Designing a minibinder for a bAvd-like protein

The surface this binder covers is mostly helical, with a short stretch of loop, and mixes hydrophobic side chains with polar and charged ones. It belongs to a bAvd-like domain-containing protein from Burkholderiales, and the sequence shown may be just one domain.

Target: MARTQSIHAEAGMHRKLVLFATQLEGYLMHFPHCHKYTLTQAIRQAYVDVYNLVTECQKRYHKKTTLTQLDVRHEQLRMLINLAHELKLFDYSAGRKDNELPGEHRHLVLSRMVDELGRMIGGWLKSEILGPEPLNAVEA

Starting binder, 65 residues: DDEEEFDEEFAIEFQDFLDELWGEFSPFIGSGDGNSRYYFTKEFTRKFIKFLKRFRRRRRRRRRQ

Modelled complex:
Amino acid sequence: MARTQSIHAEAGMHRKLVLFATQLEGYLMHFPHCHKYTLTQAIRQAYVDVYNLVTECQKRYHKKTTLTQLDVRHEQLRMLINLAHELKLFDYSAGRKDNELPGEHRHLVLSRMVDELGRMIGGWLKSEILGPEPLNAVEA
Amino acid sequence: DDEEEFDEEFAIEFQDFLDELWGEFSPFIGSGDGNSRYYFTKEFTRKFIKFLKRFRRRRRRRRRQ
């Protein structure tokens, strides 16, 4: 019988997703309105897709394909956030540029969270590959 | 309202551009390493900025009619 990811790892992933979504939305709400239906929406959609793929992985018995899709979408989310940084969109607060806190700090906060999610996804994928196989080799 | 029409047209074109770009660069995610990610980020950003400049130039021409 293949055991799913440990309940502690799955609970940890969900908590990290909630913390990330909270931070992301707090920054996205200040992006200029001209990006509302393009880049800002694309970032939100990428996050929603990541969240949904995590949920699907928690429900599936055989989840390697879904984890691979999650890995790809997570990388796309990272690239969209990096694009927002290159466009200096994290410099905005309350709908205008804010010189009190640099946008590089906001991007760094999100990048660290995205990297942490990436490490958890990578570990999850590695665990699924090595998964339920008995490692003790008593059968050999 | 021009504001609503602008957002809708831009959103449609952006989504098509993004889908096309993801298809172009998606295989490199499976074949690359840190250098590939750096290259993707810079090329992706450059192509997107060109898209924005082209779109804004087209919008200005429409408004001048």

All structures and binding effects here come from calculation, with no experiment behind them. Each variant is made from the best design so far and compared with it, beginning with a starting binder that the model cannot place reliably on the target.

Variant 1. What follows from p.Trp22Arg in the binder's first helix and p.Thr45Leu in its second, where neither old residue has a known contact? Prediction: The pair comes out behind. Placement stays uncertain, so contacts cannot say whether the added charge or the added leucine is responsible.

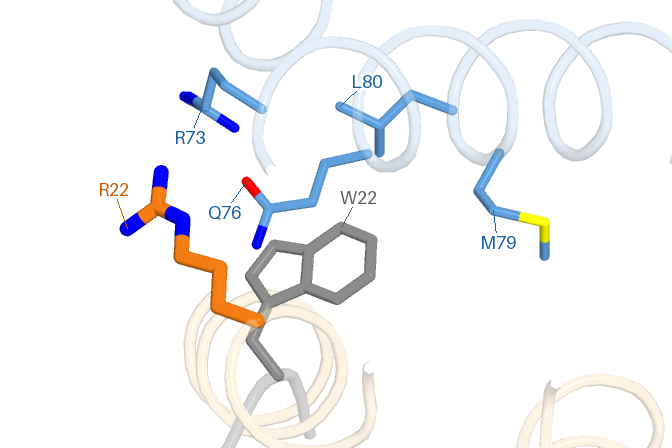
The p.Trp22Arg site with target Arg73, Gln76, Met79 and Leu80, showing the old side chain in gray, the new in orange and target residues in blue. Throughout, dashed lines are the polar contacts of just the one model drawn; only those that persist from model to model count as bonds in the text.

Variant 2. How do p.Phe10His and p.Trp22Thr fare, replacing two first-helix aromatics whose partners are unknown? Prediction: They bring a loss, and the binder still has no dependable position. Both variants that remove Trp22 fall behind, hinting that its large ring is useful, though neither changes it alone.

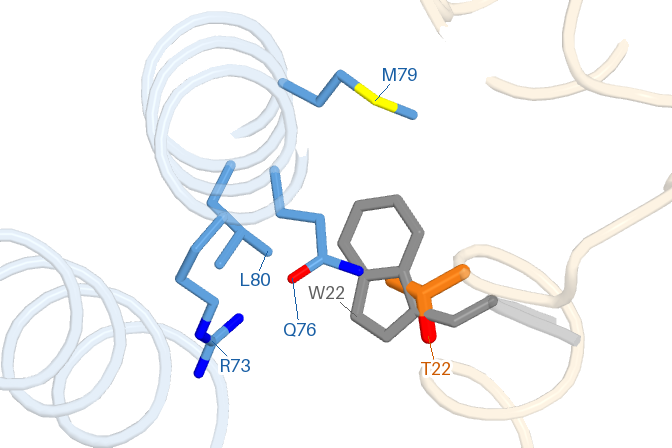
The p.Trp22Thr site with target Arg73, Gln76, Met79 and Leu80.

Variant 3. What about p.Asp7Val in the first helix with p.Phe48Trp in the second, again without established contacts? Prediction: Little changes, and the start is retained. Dropping a charge and enlarging a ring leave the docking unresolved.

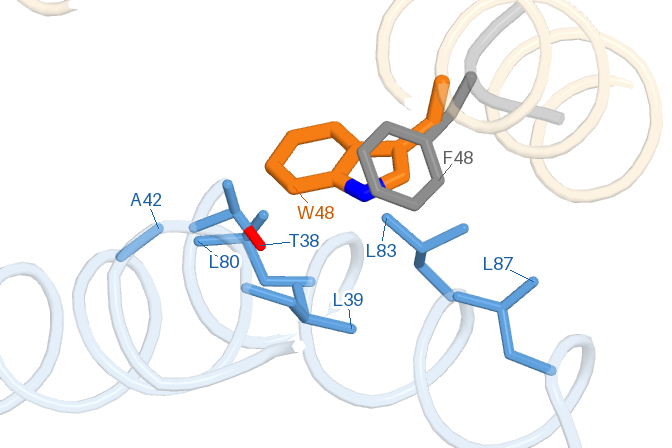
The p.Phe48Trp site with target Thr38, Leu39, Ala42, Leu80, Leu83 and Leu87.

Variant 4. Phe14, in the first helix, has no assignable partner yet. What does p.Phe14Met do? Prediction: It falls behind, with placement still unclear. A flexible chain may be a poor substitute for a rigid ring.

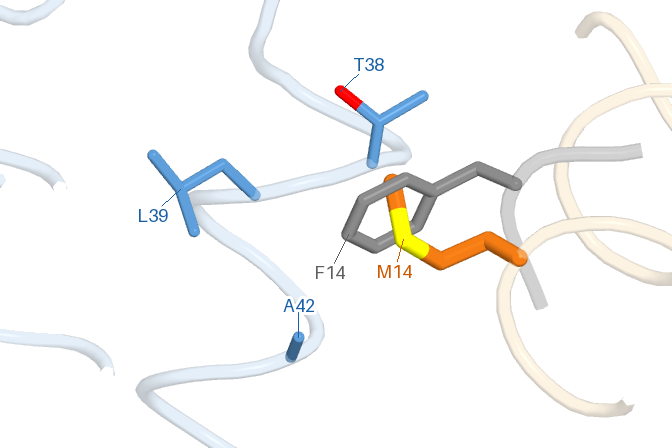
The p.Phe14Met site with target Thr38, Leu39 and Ala42.

Variant 5. And p.Phe14Thr together with second-helix p.Ile49Trp, at another position with unknown contacts? Prediction: The result is a loss, with no trustworthy complex to inspect. Small, polar threonine gives up much hydrophobic surface, but the tryptophan could also be at fault.

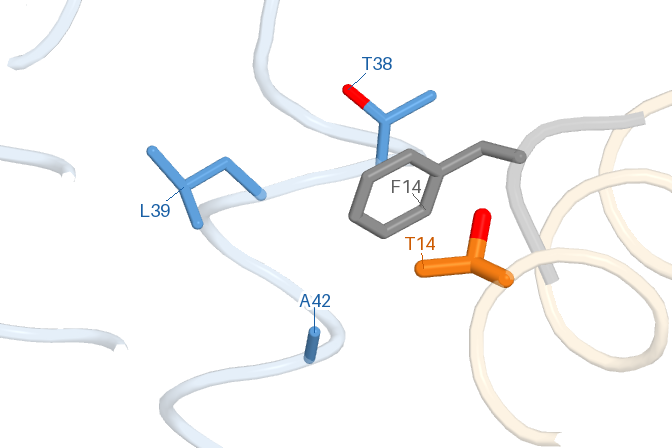
The p.Phe14Thr site with target Thr38, Leu39 and Ala42.

Variant 6. How does p.Phe14Leu compare at that same unplaced ring? Prediction: Leucine comes out behind, and docking remains uncertain. Since methionine and leucine each lose on their own, position 14 probably needs the size or flat shape of phenylalanine as well as its hydrophobicity.

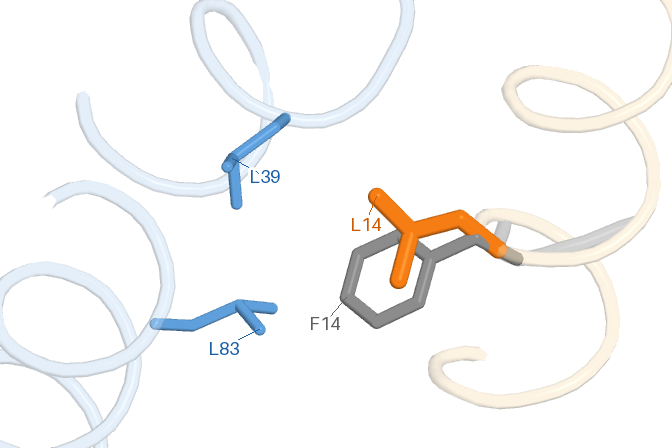
The p.Phe14Leu site with target Leu39 and Leu83, the old binder overlaid on the new pose.

Variant 7. One helical turn away, Phe10 also lacks a known partner. What comes of p.Phe10Leu? Prediction: A large gain makes this the best design so far. The binder now has a credible position, with Leu10 against Thr38 in the target's loop. A smaller, branched side chain may fit there more easily than a ring and let the helices settle.

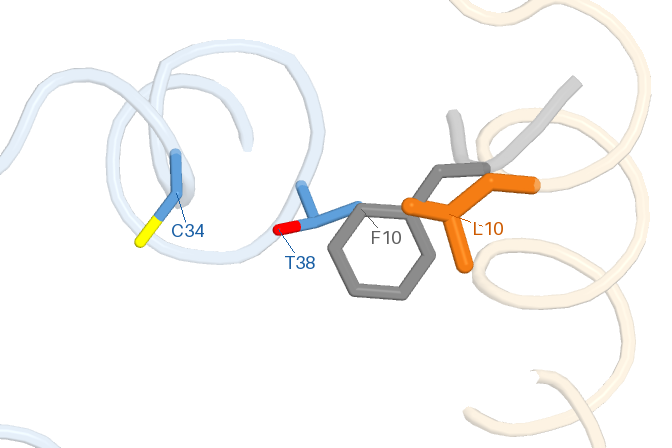
The p.Phe10Leu site with target Cys34 and Thr38.

Variant 8. Binder Asp7 makes no lasting contact, while second-helix Thr41 rests against target Asn82 and Glu86. What do p.Asp7Tyr and p.Thr41Arg do together? Prediction: They come out far behind. Tyr7 reaches target Tyr37, but Arg41 only grazes Asn82. Binder Phe6, Arg37 and Thr45 lose their packing against target Tyr37, Arg78 and Glu86, respectively. A long arginine may crowd a closely fitted spot, although this pair cannot separate the effects.

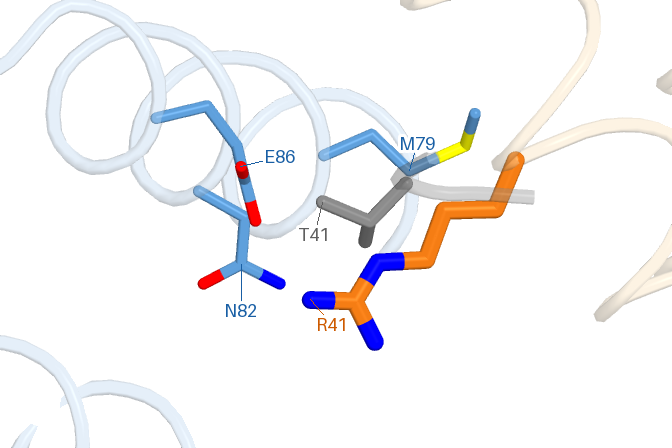
The p.Thr41Arg site with target Met79, Asn82 and Glu86.

Variant 9. Binder Glu5, in the first helix, brushes target Tyr37. Binder Arg37, in the second, forms a salt bridge with target Glu75 and lies against the like-charged Arg78. What is the effect of p.Glu5Lys with p.Arg37Met? Prediction: This variant shows a loss. Lys5 keeps the faint contact, and Met37 meets target Met79. The salt bridge may be worth more than relief from charge repulsion, though the charge reversal at position 5 could contribute.

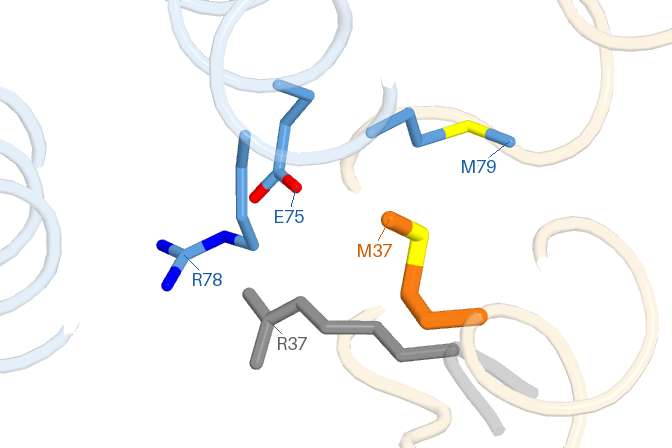
The p.Arg37Met site with target Glu75, Arg78 and Met79.

Variant 10. Second-helix Arg46 has no consistent contact with the target. What happens with p.Arg46Glu? Prediction: The loss is large. Glu46 has no partner either, while binder Arg37 and Leu52 gain packing against target Glu75 and Leu87. These contacts do not explain the result; reversing the charge might disturb the binder's own helix or its longer-range electrostatics.

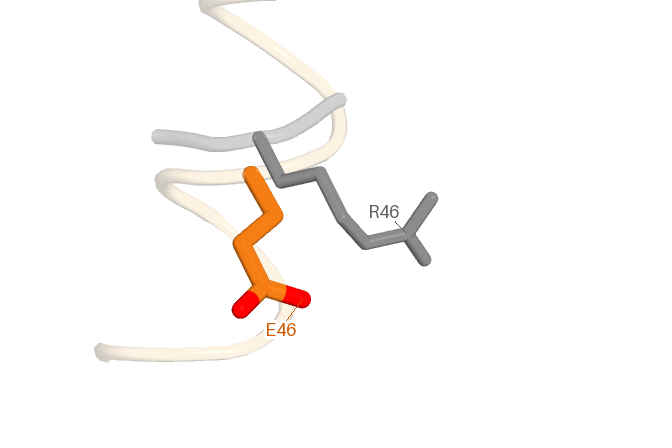
The p.Arg46Glu site, with no target residue near enough to draw.

Variant 11. First-helix Leu21 makes no regular target contact, and Ile29, in the binder's loop, touches target Val72 and Glu75. How do p.Leu21Phe and p.Ile29Val fare? Prediction: The pair comes out ahead, and both are carried forward. Neither new residue touches the target consistently, so contacts leave the gain unexplained. Better packing within the binder is one possibility.

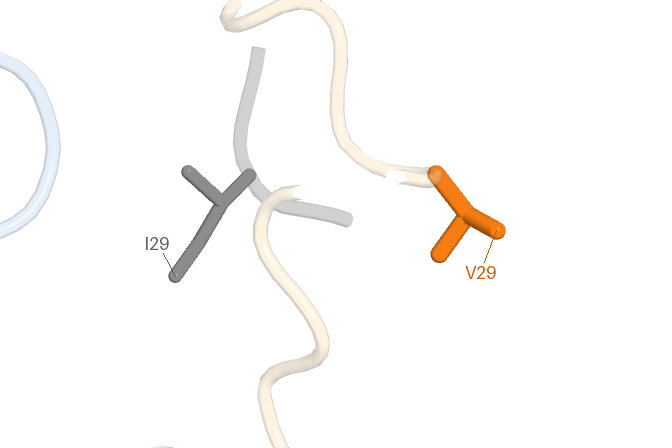
The p.Ile29Val site, the old binder overlaid on the new pose, with no target residue near enough to draw.

Variant 12. Asp7 and Ser26, toward opposite ends of the first helix, both lack lasting target contacts. What do p.Asp7Tyr and p.Ser26Thr bring? Prediction: They bring a gain and join the best design so far. Tyr7 lies against target Cys34 and Tyr37, and Thr26 against Val72. Binder Phe25 also picks up target Gln76, and Val29 picks up Asp71. The added ring and methyl group plausibly extend the packing, but neither earns sole credit. Tyr7's presence here points suspicion at Arg41 in variant 8.

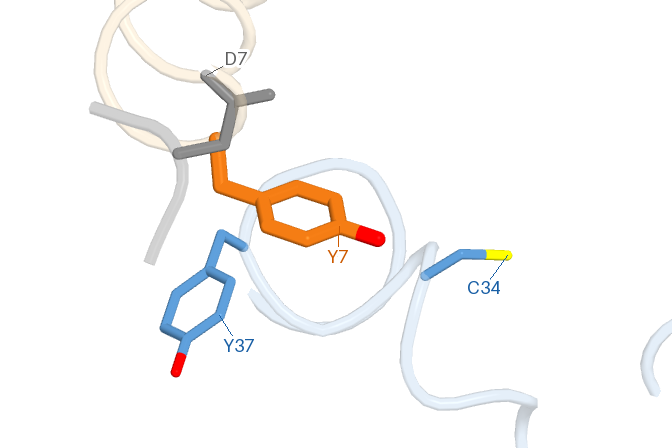
The p.Asp7Tyr site with target Cys34 and Tyr37.

Variant 13. In the second helix, Ser36 has no regular partner, while Thr41 hydrogen-bonds to target Asn82 and nestles against it and Glu86. What follows from p.Ser36Ala with p.Thr41Arg? Prediction: The variant falls far behind. Ala36 stays out of contact. Arg41 forms a salt bridge with Glu86 but gives up Asn82, and binder Arg37 parts from target Arg78. Both variants containing Arg41 lose heavily, suggesting that a compact hydrogen-bonding residue suits this spot better, though arginine is never tried alone.

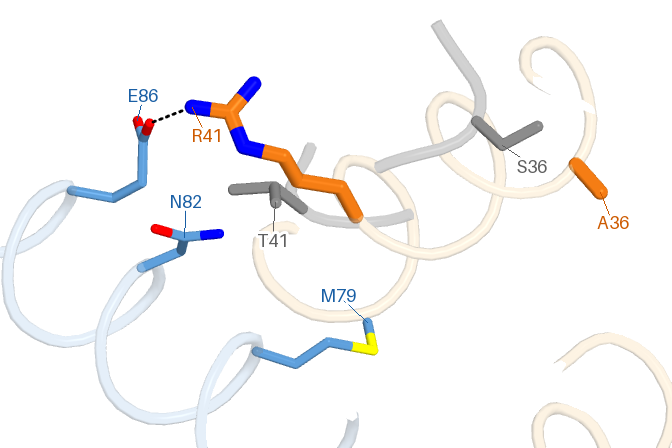
The p.Thr41Arg and p.Ser36Ala sites with target Met79, Asn82 and Glu86.

Variant 14. First-helix Phe25 sits against target Glu75, Gln76 and Met79, whereas second-helix Leu52 has no stable contact. What about p.Phe25Met with p.Leu52Phe? Prediction: The two designs are about level, and the pair is not adopted. Met25 keeps the same partners, and Phe52 finds none. Methionine seems able to cover this patch much as the ring does.

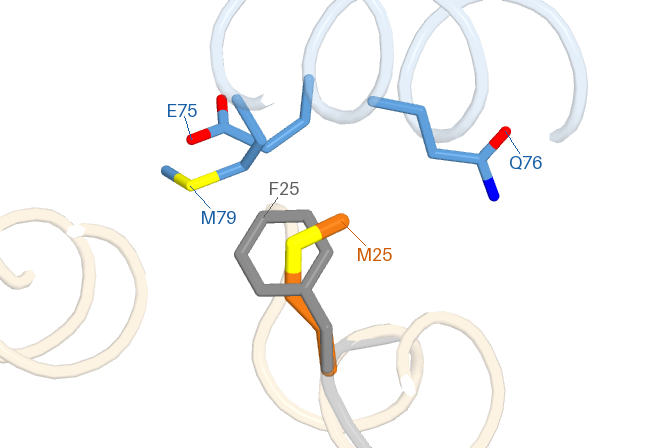
The p.Phe25Met site with target Glu75, Gln76 and Met79.

Variant 15. What does p.Leu52Phe do alone, starting from the same unengaged leucine? Prediction: It makes no real difference, so leucine stays. Phe52 now meets target Cys34 and His35, binder Phe48 gains His35, and binder Arg37 gains Met79, but Tyr7 loses Cys34. The ring may simply trade one contact for others at the edge of the site.

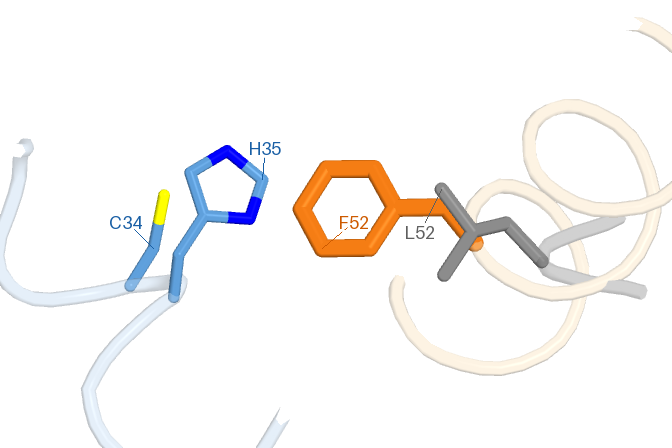
The p.Leu52Phe site with target Cys34 and His35.

Variant 16. Gly30, in the binder's loop, has no lasting target contact. What is the outcome of p.Gly30Leu? Prediction: It produces a large loss. Leu30 touches target Val72, but the hydrogen bond from binder Thr41 to Asn82 disappears. Glycine allows backbone angles that leucine resists, so the replacement may reshape the loop and shift the second helix.

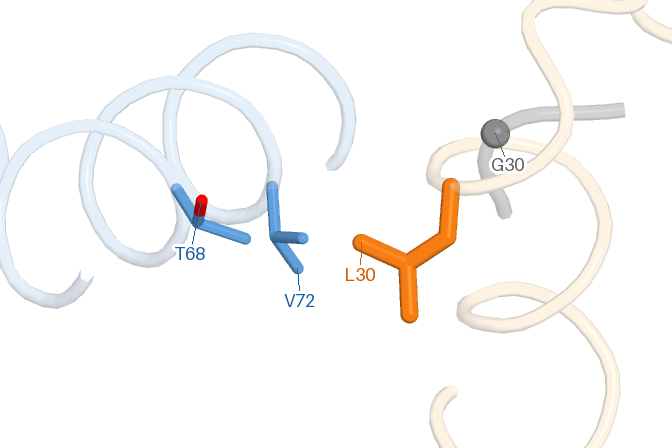
The p.Gly30Leu site with target Thr68 and Val72, the old binder overlaid on the new pose.

The best design overall is variant 12, which carries p.Asp7Tyr, p.Phe10Leu, p.Leu21Phe, p.Ser26Thr and p.Ile29Val. It comes out far ahead of the start in the prediction, and its interface is modelled with confidence.

Final binder: DDEEEFYEELAIEFQDFLDEFWGEFTPFVGSGDGNSRYYFTKEFTRKFIKFLKRFRRRRRRRRRQ

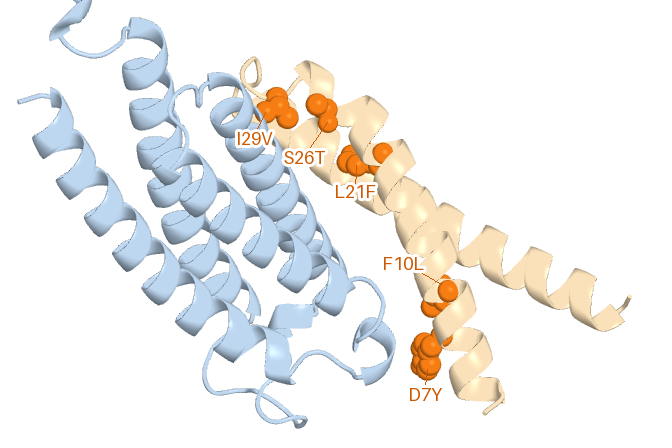
The whole final complex, with the target pale blue, the binder pale orange and side chains that differ from the start as orange spheres.

What does this target want from a binder? The predictions favor a hydrophobic face with polar contacts alongside it. Around the target's loop, that means leucine at binder position 10 against Thr38, phenylalanine at 14 against Thr38 and Leu39, and Tyr7 and Ala11 against Tyr37. Binder Trp22, Phe44 and Phe48 together cover target Met79, Leu80, Leu83 and Leu87, although none is tested alone. Position 25 appears to accept phenylalanine or methionine, and compact Thr26 and Val29 sit against target Val72.

On the polar side, the modelled interface pairs binder Arg37 with target Glu75 and Lys42 with Glu86, while Thr41 hydrogen-bonds to Asn82 and Thr45 rests on Leu83 and Glu86. The predictions favor keeping Gly30 and Arg46, even though neither steadily touches the target. They argue against methionine or leucine at 14, leucine at 30 and glutamate at 46 and, from paired replacements only, against arginine at 41 or giving up Trp22 or Arg37.